The target was the ATP-dependent Clp protease adapter ClpS from the Rhizobium/Agrobacterium group.

Target sequence: MANQVGLKQQTATKPKVERPKLYKVLLHNDDYTPREFVVLVLKVVFRMGEEASQKVMITAHRMGSCVVVVCPKDVAETKVTEAMDLAKDAEFPLMFTAEPEE

Starting nanobody (VHH), numbered sequentially along the chain: QVQLVESGGGLVQAGDSLRLACAASGITVNDYTMGWFRQAPGKEREYIARIIRLVDRAYYADSVKGRYTISRDNAKNTAYLQMNSLKPEDTANYYCAAAGPGKYGKLEESYDYWGQGTQVTVSS

Predicted starting complex, target first:
Amino acid sequence: MANQVGLKQQTATKPKVERPKLYKVLLHNDDYTPREFVVLVLKVVFRMGEEASQKVMITAHRMGSCVVVVCPKDVAETKVTEAMDLAKDAEFPLMFTAEPEE
Amino acid sequence: QVQLVESGGGLVQAGDSLRLACAASGITVNDYTMGWFRQAPGKEREYIARIIRLVDRAYYADSVKGRYTISRDNAKNTAYLQMNSLKPEDTANYYCAAAGPGKYGKLEESYDYWGQGTQVTVSS
Repeated sequence: MANQVGLKQQTATKPKVERPKLYKVLLHNDDYTPREFVVLVLKVVFRMGEEASQKVMITAHRMGSCVVVVCPKDVAETKVTEAMDLAKDAEFPLMFTAEPEE
Repeated sequence: QVQLVESGGGLVQAGDSLRLACAASGITVNDYTMGWFRQAPGKEREYIARIIRLVDRAYYADSVKGRYTISRDNAKNTAYLQMNSLKPEDTANYYCAAAGPGKYGKLEESYDYWGQGTQVTVSS
């Protein structure tokens, strides 16, 4: 499947479309960002509820990281940028990353 | 067009309180980090406070910490600066400003939009 080609406009045949590759957005633990700020970012940027946000924050604390969401690459990159910008605004070292789901 | 309009300045006595307002149009204040700066006669413009976009987290310069409170009212699209225990040294022209995401909010350069200022004069 590695050689499948993206969509092209054709008059005679329907182009093949590959499913978008999914990416994991990861929250990483750090020792400096207040827990309440982590929860706020999850609620505001990722639209998570209070209970789910608390669970993700706690998991990242215990395990070093936690998957926040799985989504297409462009959405994942946008969400990481939004979260990192908010952390930068508040002067915290809070880190999110996106990596392929395999 | 983006416009920030400060109001609430005036002449007060030392020890008084004053509330400044910054009414915005052309932007949504919740989407911007809203900041207040001031400039006393003969001095450089000074960072005072900011409230972080999207969240209710505020920061203050040491010179005003404990006396000033920044807030916003999203329904009125307005940022506020509550100033208590005013001193003659607080006499200045006060400016509201708005910065987009991912910027260091203590620096004037980080702010994309500025108001024209409102004068606060504190007499002894």

All structures and outcomes here were computed, reflecting predicted interface quality with no experiment behind them.

Trial 1 made Y59→K in CDR2 with G102→L and Y104→S in CDR3, and predicted affinity decreased sharply from the starting design. Y59 had hydrogen-bonded to the backbone of target A90, G102's backbone had bonded to target K88 and D89, and Y104 had rested against target E91. The variant could not be placed reliably, so no single edit could be blamed. The start remained the running best.

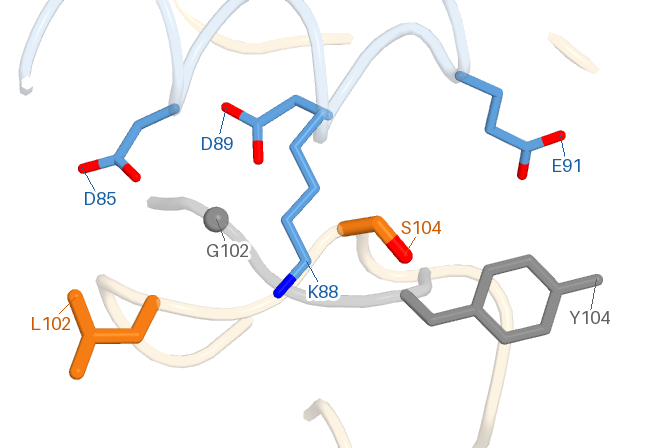
G102→L and Y104→S laid onto the earlier pose near target D85, K88, D89 and E91, with old side chains gray, new ones orange and target residues blue. Dashes in these pictures mark polar contacts in a single prediction; a bond that most other predictions lack is treated as absent in the text.

In trial 2, R50→F in CDR2 with K103→T in CDR3 was a large loss for predicted binding and was dropped. R50 had formed a salt bridge with target E91, and K103's backbone had bonded to target D89. Phenylalanine could not supply the charge, a plausible cause, though no dependable pose emerged.

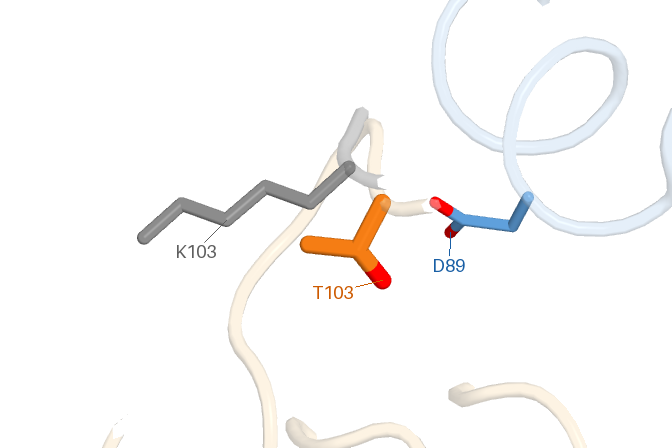
K103→T beside target D89.

Trial 3 modified the binder through L54→K and R57→Y in CDR2 and Y104→P in CDR3, and modelled affinity rose. Y57 kept arginine's contacts with target F37 and F92 and added E36 and L40, suggesting that a ring suited this largely hydrophobic patch. Position 54 moved from target V44 to L86, while binder V55 took up V44 and binder Y59 reached F92. P104 still met target E91, though binder G102 lost its bond to target K88. All three edits entered the running best.

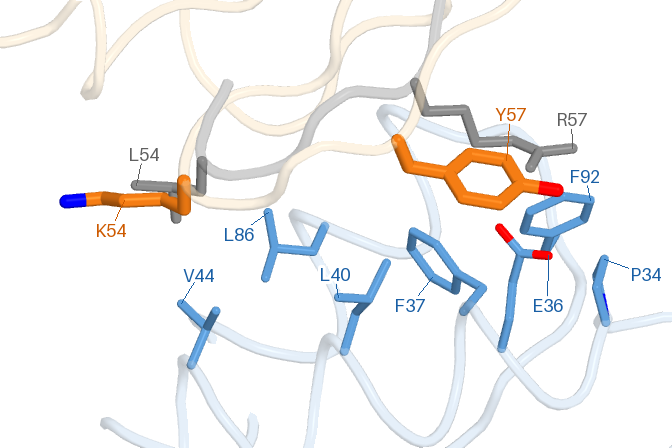
R57→Y and L54→K with target E36, F37, L40, V44, L86 and F92.

In trial 4, the predicted effect of P101→R in CDR3 was neutral. Proline had only grazed target D85 and D89, whereas arginine formed a salt bridge with D85. The new charge pair brought no clear benefit, and the edit was not kept.

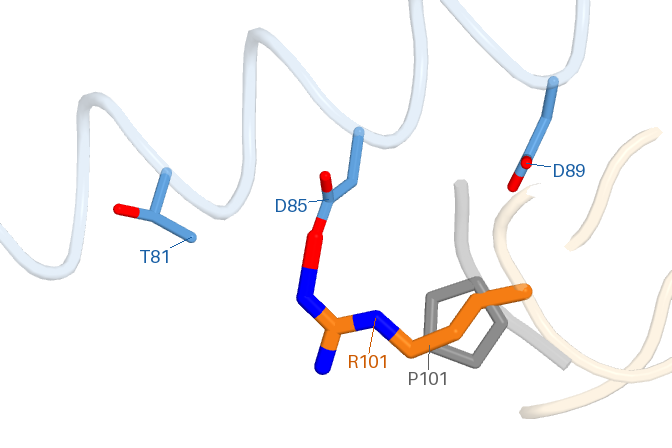
P101→R with target T81, D85 and D89.

Trial 5, V55→F in CDR2 with G102→R and K103→E, amounted to a severe downgrade to predicted binding. V55 had nestled against target L40 and V44, and the backbones of G102 and K103 had bonded to target D89. Crowding, or a new acid near D89, might have been responsible, but the model settled on no trustworthy pose. The edits were discarded.

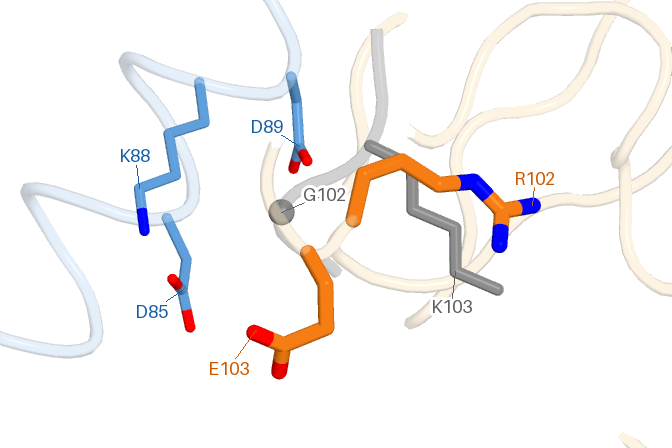
G102→R and K103→E laid onto the earlier pose near target D85, K88 and D89.

Incorporating P101→T in trial 6 did not appreciably alter expected affinity. Threonine lay against target D85 more fully than proline had, while binder P104 lost touch with target E91. The running best kept proline.

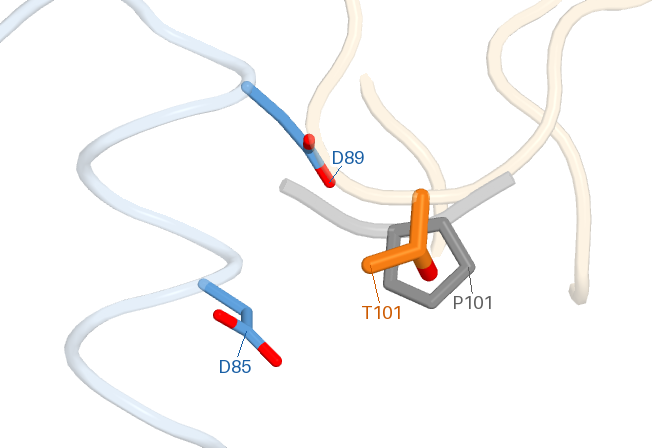
P101→T with target D85 and D89.

Following the CDR2 edits R53→L, V55→I and Y57→F in trial 7, predicted affinity decreased greatly, and the running best stood. R53 had touched target L86 and formed a salt bridge with D89, but leucine made no lasting contact. I55 traded target L40 for F37 and L86, and F57 kept tyrosine's partners. Binder K54 also left L86, and binder Y59 lost its hydrogen bond. The missing salt bridge was a likely contributor, though not isolated.

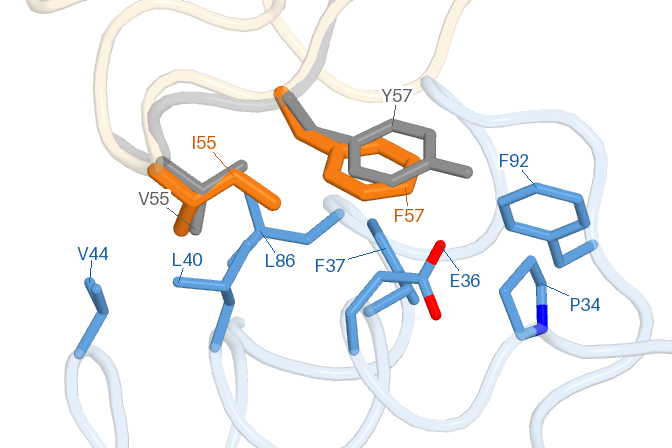
Y57→F and V55→I with target E36, F37, L40, V44, L86 and F92.

In trial 8, I52→G in CDR2 was a large loss for computed binding and was rejected. Isoleucine had covered target D89 and A90, while glycine held neither. Binder K103 and P104 also lost their respective contacts with target D89 and E91, suggesting that the isoleucine helped seat CDR3 as well.

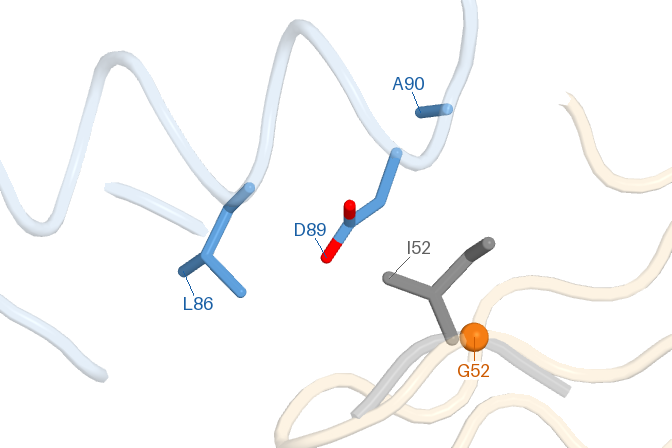
I52→G with target L86, D89 and A90.

Trial 9 modified CDR3 through P101→R and L107→S, and predicted affinity rose. Arginine again replaced proline's glancing contacts with a salt bridge to target D85. Since that alone had been neutral, L107→S appeared to matter, by itself or in combination. The contacts did not explain why, as neither residue at 107 steadily touched the target. Both edits were carried forward.

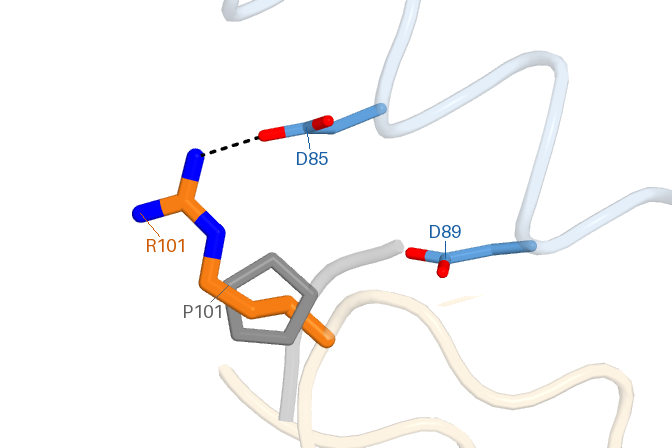
P101→R with target D85 and D89.

In trial 10, the effect of Y57→V on modelled binding was detrimental, so tyrosine stayed. Its ring had spanned target E36, F37, L40 and F92, whereas valine merely brushed L40, probably for lack of reach. Binder V55 also lost L40, and new hydrogen bonds from binder R50 to the target backbone did not compensate.

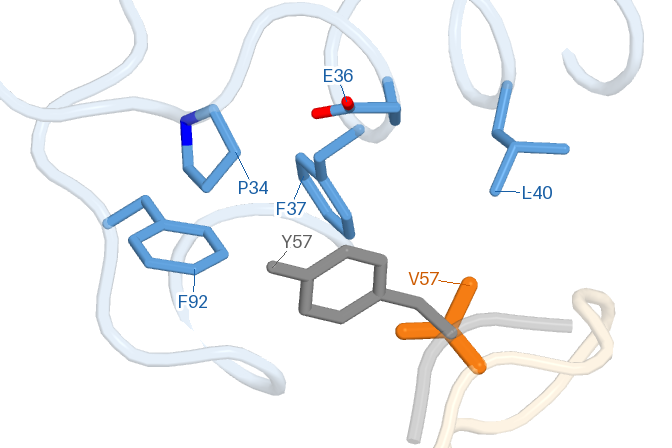
Y57→V with target P34, E36, F37, L40 and F92.

Trial 11, R53→N with R101→A, was a major downgrade to predicted binding and was set aside. N53 still hydrogen-bonded to target D89 and A101 touched target D85, but both salt bridges were gone, as was the one between binder R50 and target E91. These neutral contacts seemed poor substitutes on so acidic a surface.

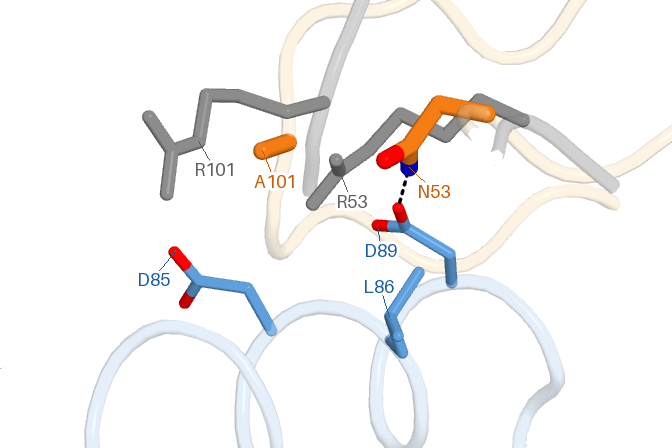
R53→N and R101→A with target D85, L86 and D89.

Incorporating R101→K in trial 12 boosted predicted affinity. Lysine preserved the salt bridge with target D85 and also packed against that residue, so its slimmer side chain may have delivered the same charge with a closer fit. This became the running best.

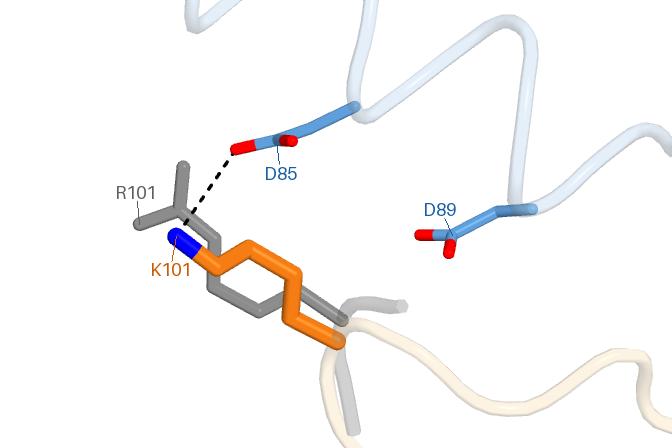
R101→K with target D85 and D89.

Following Y57→I and P104→H in trial 13, computed affinity decreased steeply, and neither edit was kept. Isoleucine held target F37 and L40 but gave up E36 and F92, while histidine met target E91 as proline had. Binder K54 and V55 each shed a contact, and K101 lost its salt bridge. Removing the ring probably contributed, as in trial 10.

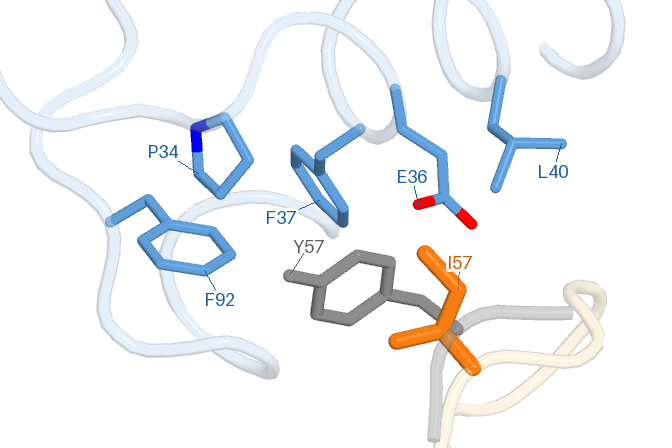
Y57→I with target P34, E36, F37, L40 and F92.

In trial 14, I52→W with K103→S was a heavy loss for predicted binding and was dropped. I52 had sat against target D89 and A90, while K103 by then only skimmed D89. Tryptophan may have been too bulky, although the lack of a reliable pose left that uncertain.

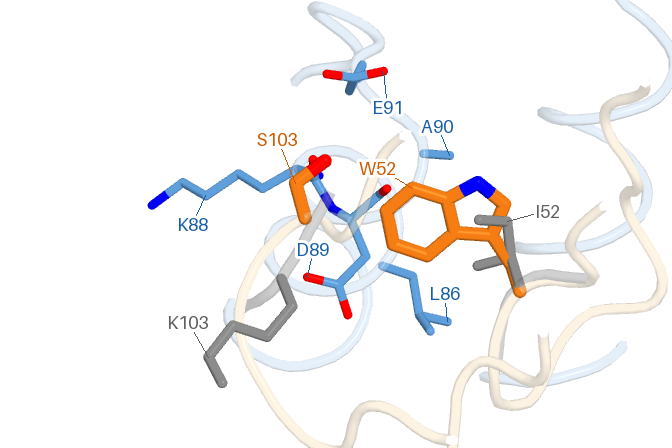
I52→W and K103→S laid onto the earlier pose near target L86, K88, D89, A90 and E91.

Trial 15 modified the binder through R50→H and R53→Y, and expected affinity fell far below the running best, which stood. The two arginines had formed salt bridges with target E91 and D89, respectively. The variant found no convincing placement, perhaps because both charges went at once.

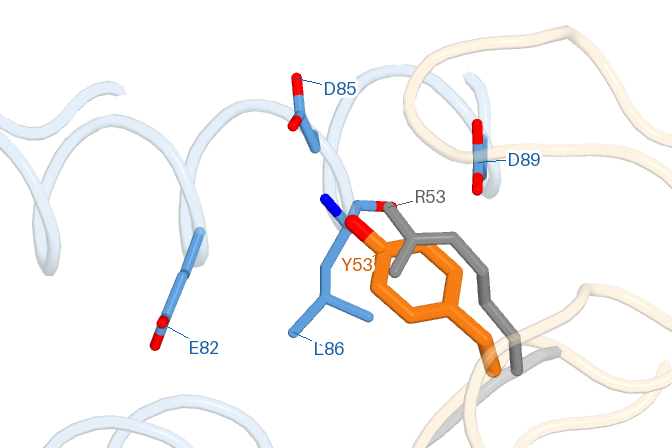
R53→Y with target E82, D85, L86 and D89.

In trial 16, the predicted effect of A99→Q in CDR3 was neutral. Neither side chain made sustained contact with the target, although binder P104 gained a contact with target D89. Alanine was retained.

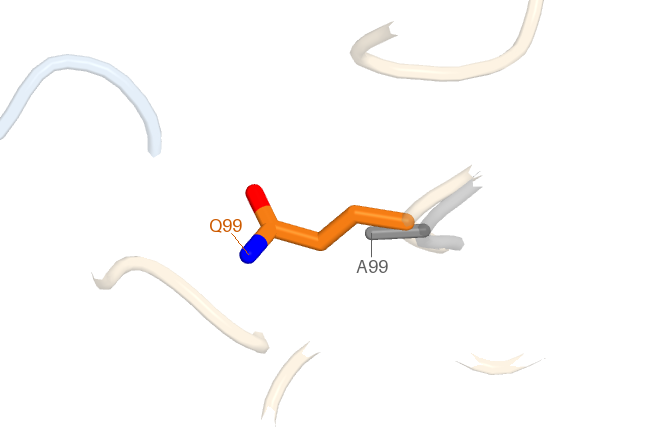
A99→Q, with no target residue near enough to be drawn.

Trial 17, R53→Y with Y59→F, counted as neutral for modelled binding and was not adopted. Y53 lay across target D85, L86 and D89 and bonded to the L86 backbone. F59 kept target A90 and F92 but lacked the hydroxyl that had bonded to A90. The salt bridges from binder positions 50, 53 and 101 disappeared, while binder T33 bonded to target D89 and binder R50 to the backbones of D89 and A90. The new packing and hydrogen bonds apparently offset the lost charge pairs.

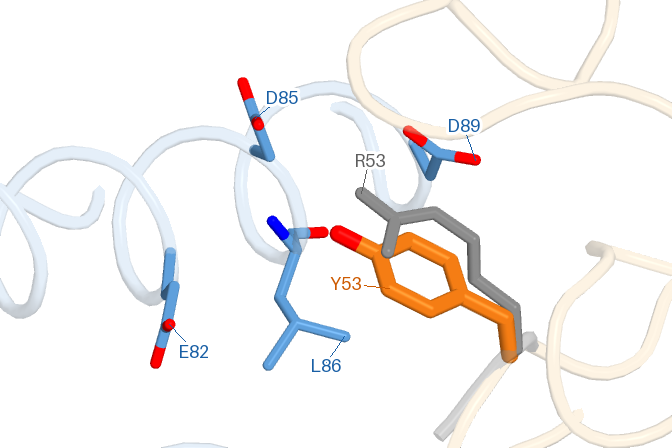
R53→Y with target E82, D85, L86 and D89.

Incorporating Y57→F in trial 18 left predicted affinity essentially unaltered, and tyrosine stayed. Phenylalanine kept target E36, F37, L40 and F92 and added P34. The hydroxyl therefore seemed dispensable, which also pointed toward the other two edits as the trouble in trial 7.

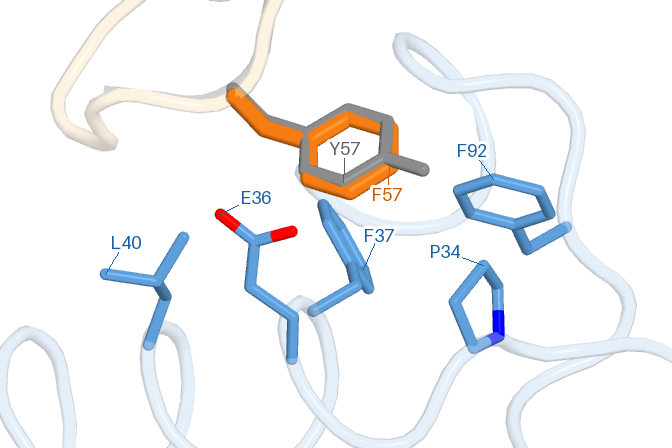
Y57→F with target P34, E36, F37, L40 and F92.

Following Y57→R in trial 19, predicted affinity decreased sharply against the running best, and the edit was rejected. Of the ring's target partners, arginine retained only L40. Binder Y59 lost its hydrogen bond and binder K101 its salt bridge. This return to the starting residue suggested that a flexible, charged chain fitted the patch poorly, and that R57→Y had contributed in trial 3.

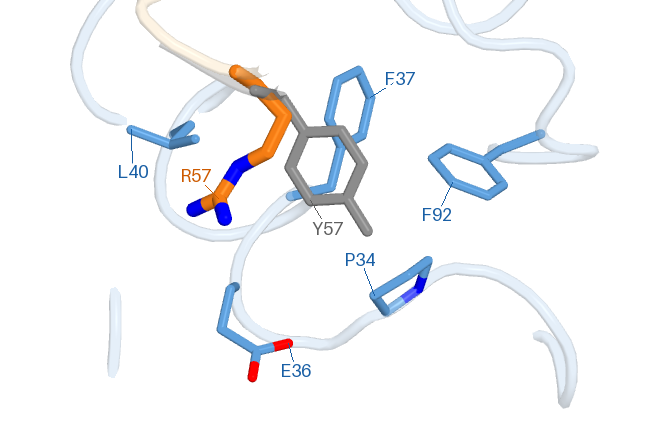
Y57→R with target P34, E36, F37, L40 and F92.

The best design overall came from trial 12 and carried L54→K, R57→Y, P101→K, Y104→P and L107→S. It was predicted to bind far better than the start, with a confidently modelled interface.

Final sequence: QVQLVESGGGLVQAGDSLRLACAASGITVNDYTMGWFRQAPGKEREYIARIIRKVDYAYYADSVKGRYTISRDNAKNTAYLQMNSLKPEDTANYYCAAAGKGKPGKSEESYDYWGQGTQVTVSS

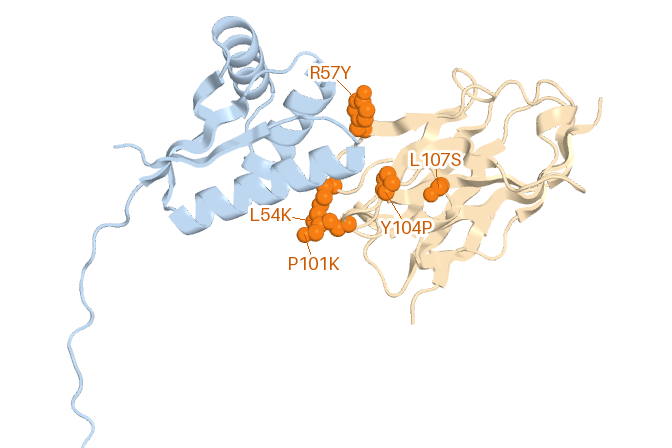
The whole final complex, with the target pale blue, the binder pale orange and side chains that differ from the start as orange spheres.

Against ClpS, the predictions favored an aromatic ring, tyrosine or phenylalanine, at binder position 57, covering the target's helical E36, F37 and L40 and loop residue F92. Around it, binder V55 met target L40 and V44, K54 met L86, Y59 met A90 and F92, and I52 supplied a medium-sized hydrophobic side chain against D89 and A90.

They also favored positive charges facing the target's acids: binder R50 for E91, R53 for D89, and lysine over arginine at 101 for D85. Tyrosine at 53 was tolerated alongside Y59→F. Binder G102 added a backbone bond to target D89, and P104 rested on E91.

The clearest things to avoid, by these predictions, were valine or arginine at 57 and glycine at 52. Replacing R50 or G102, putting large aromatics at 52 or 55, and using leucine or asparagine at 53 also fared badly, though each was tried only alongside other edits.